Client: The target is the bacterial PhnB protein.

Target sequence: MKTQINAYLNFNGRCREAMTFYHDCLGGDLLLQKVSESPMAAQMPSEEGAKILHGMLTHDSIVLMGSDMMGAGLVNGNVVTLCLNCGSDDEINAFFDKLSNGGKVRTPLHQSFWGSLYGELTDKFGMNWMFNYSKN

Starting binder: GLREEMQREQGRFAELLQETEESEEDPDAAMIRRLDRSMRRLKELQGRLDRRGDYGNIGELARLERRYLAILERTEDPEAKRRLQEIRDRARQ

All structures and binding outcomes here are computed predictions, not measurements.

The first round is Y55H, in a binder loop where Tyr55 rests against the target's Asn85. What happens?

Consultant: Predicted binding is stronger, so Y55H enters the working design. His55 still touches Asn85, while in the binder's fourth helix Ala91 now meets target Phe113 and Arg92 meets target Gln111. The binder may sit a little differently, but the local contact doesn't explain the gain.

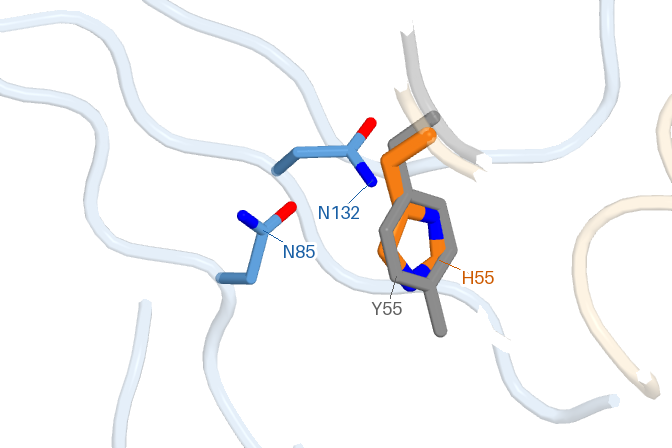
Y55H is shown with the old side chain in gray, the new one in orange, and target residues Asn85 and Asn132 in blue. Throughout, dashed lines are the polar contacts of just the one model drawn; some don't hold up in repeat predictions, and the text doesn't count them.

Client: Binder Ala62, in the third helix, lies against target Tyr118. What about A62I?

Consultant: It ranks far lower than the working design, and Ala62 stays. The prediction cannot place the binder reliably, so there are no new contacts to read. A branched side chain may need more room than this spot offers.

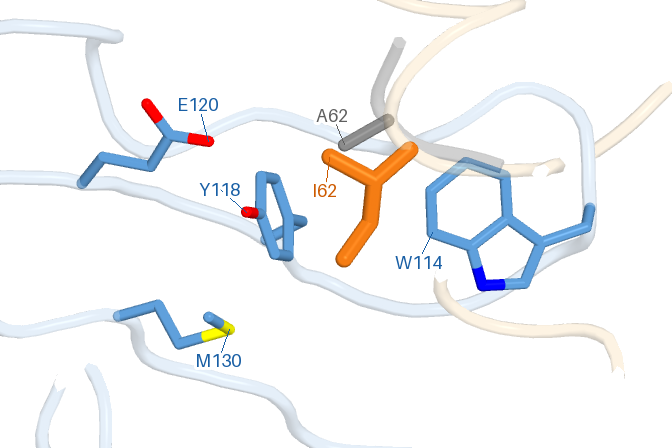
A62I is shown with target Trp114, Tyr118, Glu120 and Met130.

Client: Next is E65M. Binder Glu65 touches target His110, Ser112, Phe113 and Trp114, and hydrogen-bonds to His110 and the backbone of Phe113.

Consultant: Predicted binding is much weaker, so the replacement is dropped. No dependable bound arrangement emerges. Methionine has a similar reach but lacks the carboxylate, which suggests that those hydrogen bonds help position the third helix.

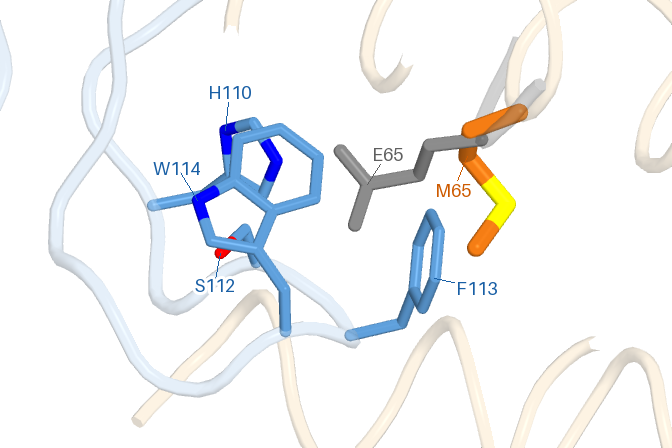
E65M appears beside target His110, Ser112, Phe113 and Trp114.

Client: In the binder's second helix, Asp50 touches target Ser134 and hydrogen-bonds to it. How does D50N fare?

Consultant: It comes out behind in the prediction, and Asp50 remains. Asparagine keeps both interactions with Ser134, but binder Gln46 loses target Trp114, and binder Ala91 and Arg92 lose their contacts too. The negative charge may matter in a way that preserving the hydrogen bond doesn't capture.

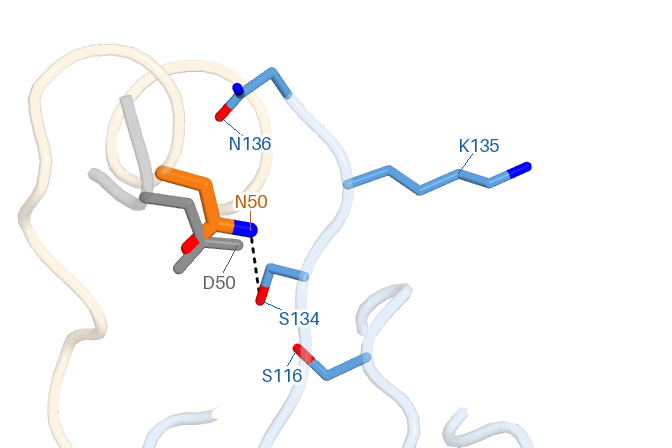
D50N is drawn with target Ser116, Ser134, Lys135 and Asn136.

Client: On the same helix, Leu42 sits against target Phe113. What does L42R do?

Consultant: It scores below the working design and is set aside. Arg42 only grazes Phe113. Elsewhere, binder Tyr68 reaches that ring and binder Ile58 trades target Met130 for Tyr118, while binder Gln46 and His55 lose target Trp114 and Asn85, respectively. Leucine's compact hydrocarbon probably covers the ring better than a long, charged chain.

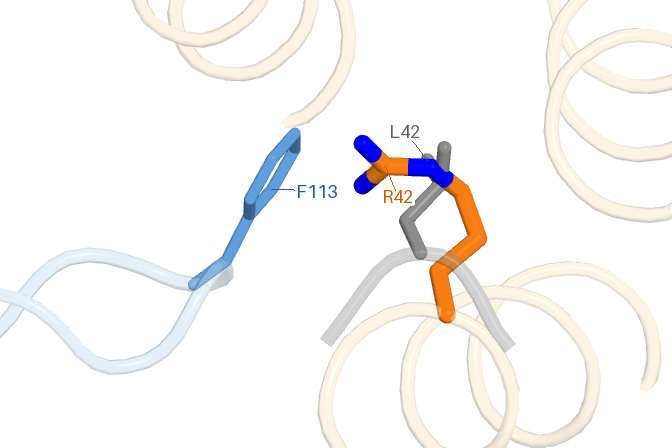
L42R is shown next to target Phe113.

Client: Then comes E65L, again replacing the binder glutamate that hydrogen-bonds to target His110 and the Phe113 backbone.

Consultant: This falls far behind in the prediction, so Glu65 is kept. As with methionine, the complex is too uncertain to interpret. Both replacements suit a helix, so the likelier problem is leaving the target's polar groups without their partner.

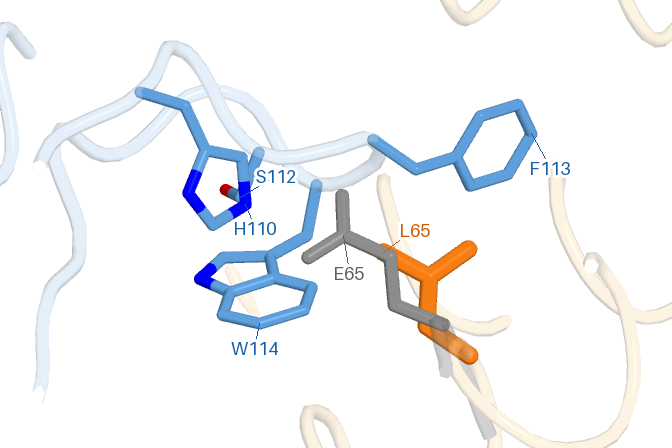
E65L is drawn among target His110, Ser112, Phe113 and Trp114.

Client: Binder Phe13, in the first helix, touches target Phe113. How about F13W?

Consultant: Predicted binding is weaker, and phenylalanine stays. Trp13 still meets Phe113, but binder Glu65 no longer nestles against target His110, and the contacts from binder Ala91 and Arg92 disappear. The larger ring may nudge the rest of the interface out of place.

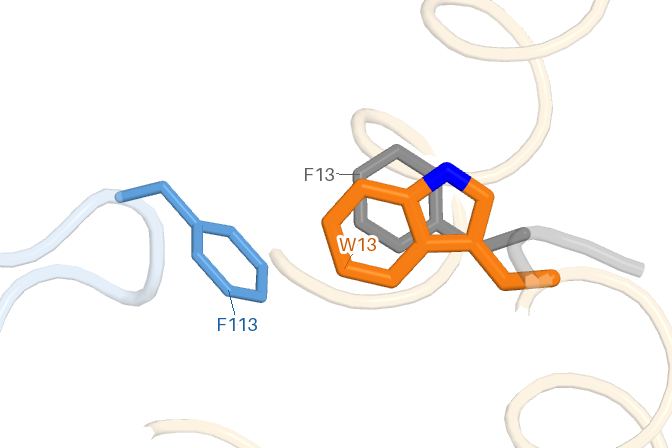
F13W appears with target Phe113.

Client: G11D is in that helix too. Binder Gly11 has no consistent contact with the target.

Consultant: It ranks higher, so the working design now carries G11D+Y55H. Asp11 makes no lasting contact either, and binder Phe13 eases away from target Phe113. The contacts don't explain the gain. Replacing a flexible glycine might steady the helix, but that is conjecture.

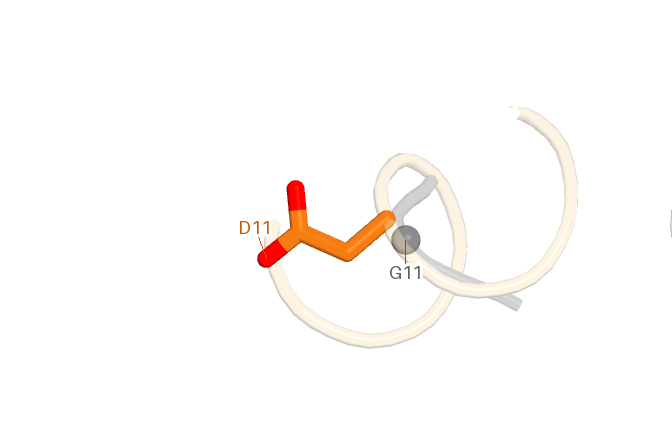
G11D is shown with no target residue near enough to draw.

Client: Binder Ile58, in the third helix, leans on target Met130 and Asn132. What comes of I58V?

Consultant: Predicted binding is essentially unchanged, and Ile58 is retained. Valine keeps Asn132 and touches target Tyr118 instead of Met130, while binder Ala91 and Arg92 lose their contacts. This patch seems to accept either branched, nonpolar side chain.

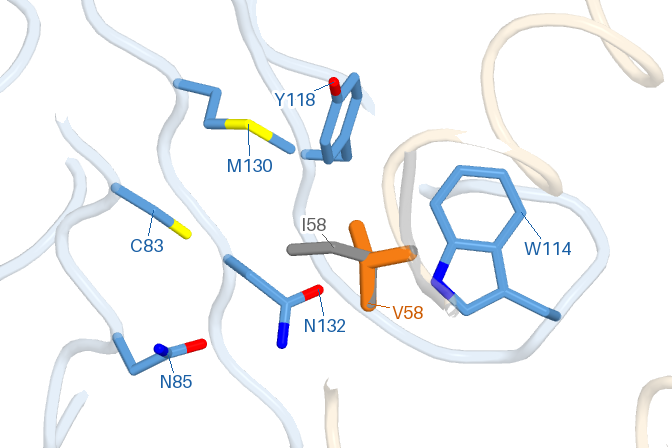
I58V is drawn with nearby target residues, including Tyr118, Met130 and Asn132.

Client: Binder Phe13 now only brushes target Phe113. What happens with F13E?

Consultant: The design scores below the working one, so Phe13 stays. Glu13 finds no regular partner on the target, and the contacts from binder Ala91 and Arg92 go. Those also went with I58V at no clear cost, so they are an incomplete explanation. Phenylalanine may have the size and nonpolar character to support the binder's own helices.

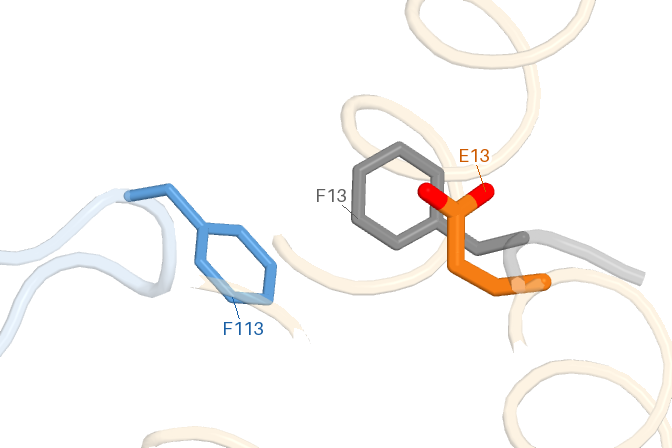
F13E is shown alongside target Phe113.

Client: And G56A? That glycine is in a binder loop, without any persistent target contact.

Consultant: The two designs rank about level, and Gly56 remains. Alanine doesn't engage the target either, so the added methyl group appears to be simply tolerated.

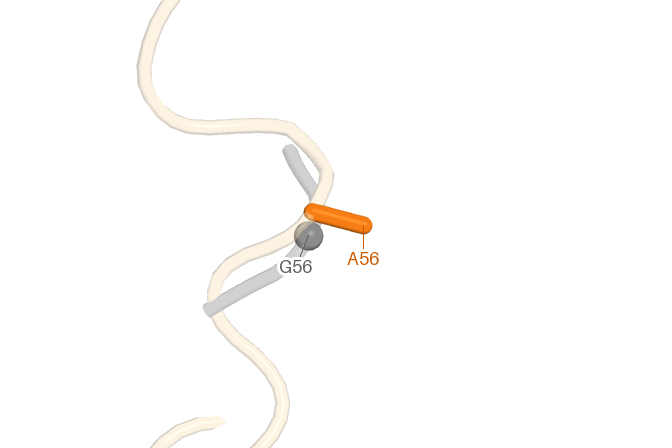
G56A is pictured without target residues, as none lies close enough.

Client: H55Y restores the original residue in that loop, where His55 touches target Asn85.

Consultant: It scores about the same, and the working design keeps His55. Tyrosine touches Asn85 as well. This tempers the first round: histidine's advantage may depend on the rest of the sequence, which now includes Asp11, or may partly reflect variation between predictions.

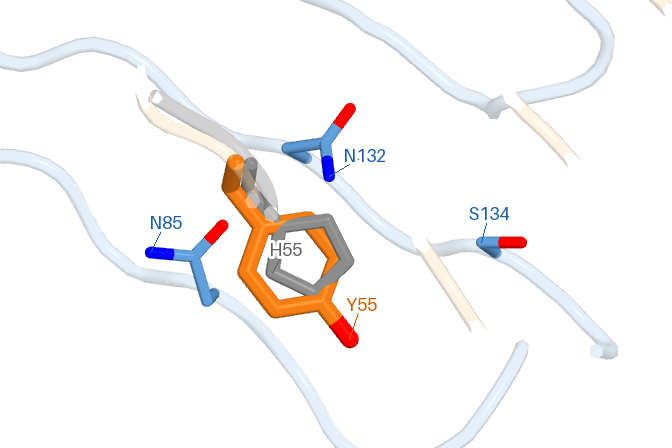
H55Y appears with target Asn85, Asn132 and Ser134.

Client: Leu61, in the binder's third helix, contacts target Phe113 and Trp114. How does L61H compare?

Consultant: Predicted binding is weaker, so leucine is kept. His61 holds on to Trp114 but loses Phe113. Binder Phe13 and Leu64 move against that ring, while binder Ala91 and Arg92 lose their contacts. A polar imidazole is probably a poorer match than leucine for these adjoining aromatic surfaces.

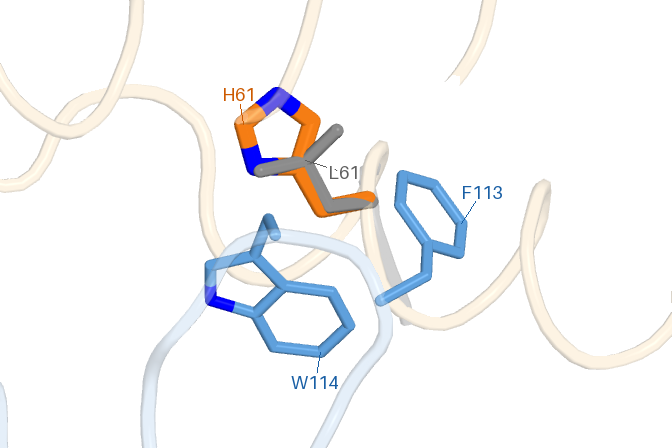
L61H is drawn beside target Phe113 and Trp114.

Client: In the binder's fourth helix, Arg92 lies against target Gln111. What about R92F?

Consultant: It comes out neither ahead nor behind in the prediction, and Arg92 stays. Phe92 touches target Ser112 and Phe113 instead of Gln111, apparently an even trade.

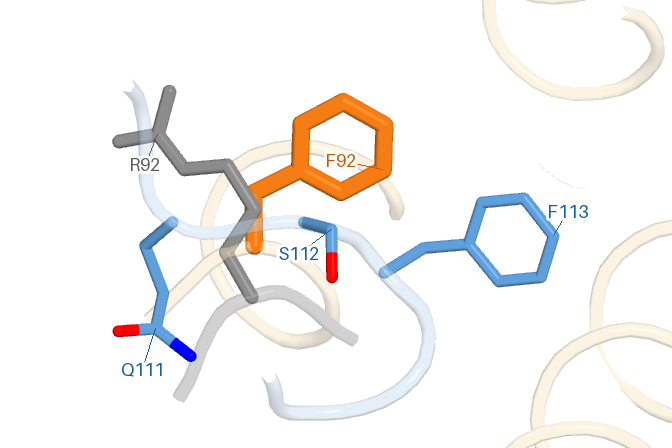
R92F is shown with target Gln111, Ser112 and Phe113.

Client: Arg88, on the same helix, makes no sustained contact with the target. What does R88Y give?

Consultant: Stronger predicted binding, and R88Y joins the working design. Tyr88 settles against target Phe113, and binder Arg92 adds a contact with target Ser112. The new ring probably covers more of Phe113 without displacing its existing partners.

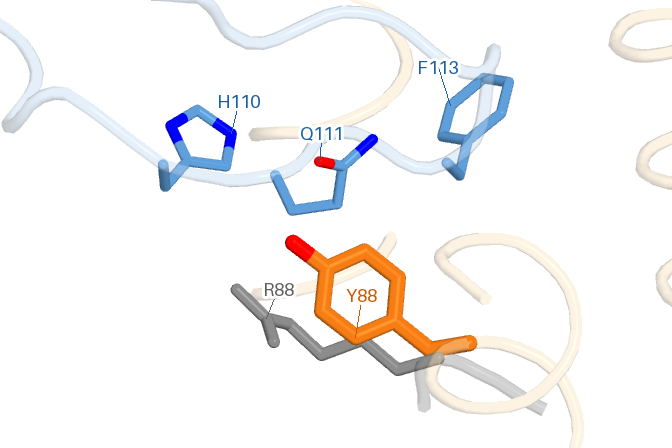
R88Y appears near target His110, Gln111 and Phe113.

Client: A62F changes the binder alanine that rests on target Tyr118. How does that round go?

Consultant: It ranks far lower, and Ala62 is retained. Phe62 reaches target Thr107, His110, Trp114, Tyr118 and Glu120. However, binder Arg66 loses its salt bridge to Glu120, and binder Glu65 loses its close fit against His110. Together with A62I, this suggests that bulk here disrupts neighboring interactions worth more than the added contact.

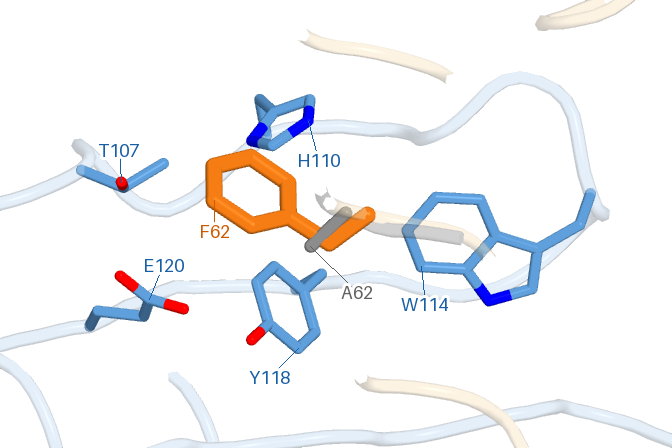
A62F is drawn among target Thr107, His110, Trp114, Tyr118 and Glu120.

Client: Which design is best overall?

Consultant: The one carrying G11D+Y55H+R88Y. It ranks far higher than the starting binder, and its interface is predicted with confidence.

Final sequence: GLREEMQREQDRFAELLQETEESEEDPDAAMIRRLDRSMRRLKELQGRLDRRGDHGNIGELARLERRYLAILERTEDPEAKRRLQEIYDRARQ

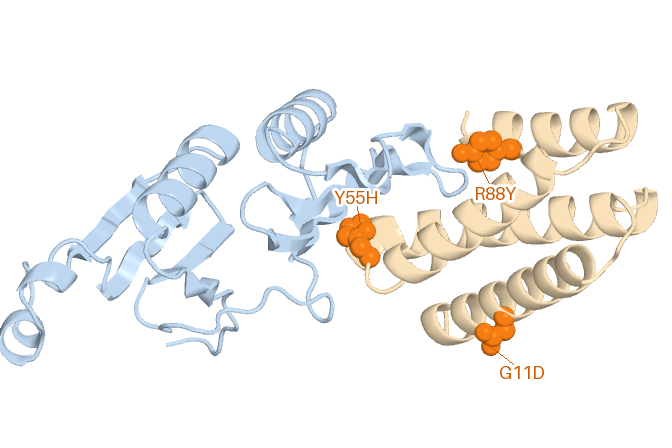
The whole final complex shows the target in pale blue and the binder in pale orange, with side chains that differ from the start as orange spheres.

Client: So what does this target want from a binder?

Consultant: The predictions favor a largely nonpolar surround for target Phe113 and Trp114. Binder Met39, Leu42, Leu61, Tyr88 and Ala91 gather around Phe113, while binder Lys43, Gln46 and Leu61 meet Trp114. Among the replacements tried, the preference is for leucine at binder positions 42 and 61, tyrosine at 88 and phenylalanine nearby at 13.

They also favor specific polar partners: binder Glu65 for target His110 and the Phe113 backbone, and binder Asp50 for target Ser134. Binder Arg66 pairs with target Glu120, though no round changes it directly. Away from the interface, binder position 11 does better with aspartate than glycine. There is some latitude at binder positions 55, 56, 58 and 92.

What the predictions disfavor most is a bulky side chain at binder position 62 or a nonpolar one at 65. They also argue against arginine at 42, histidine at 61, asparagine at 50, and tryptophan or glutamate at 13. Added contact seems to help when it leaves the existing hydrogen bonds, salt bridge and close fit intact.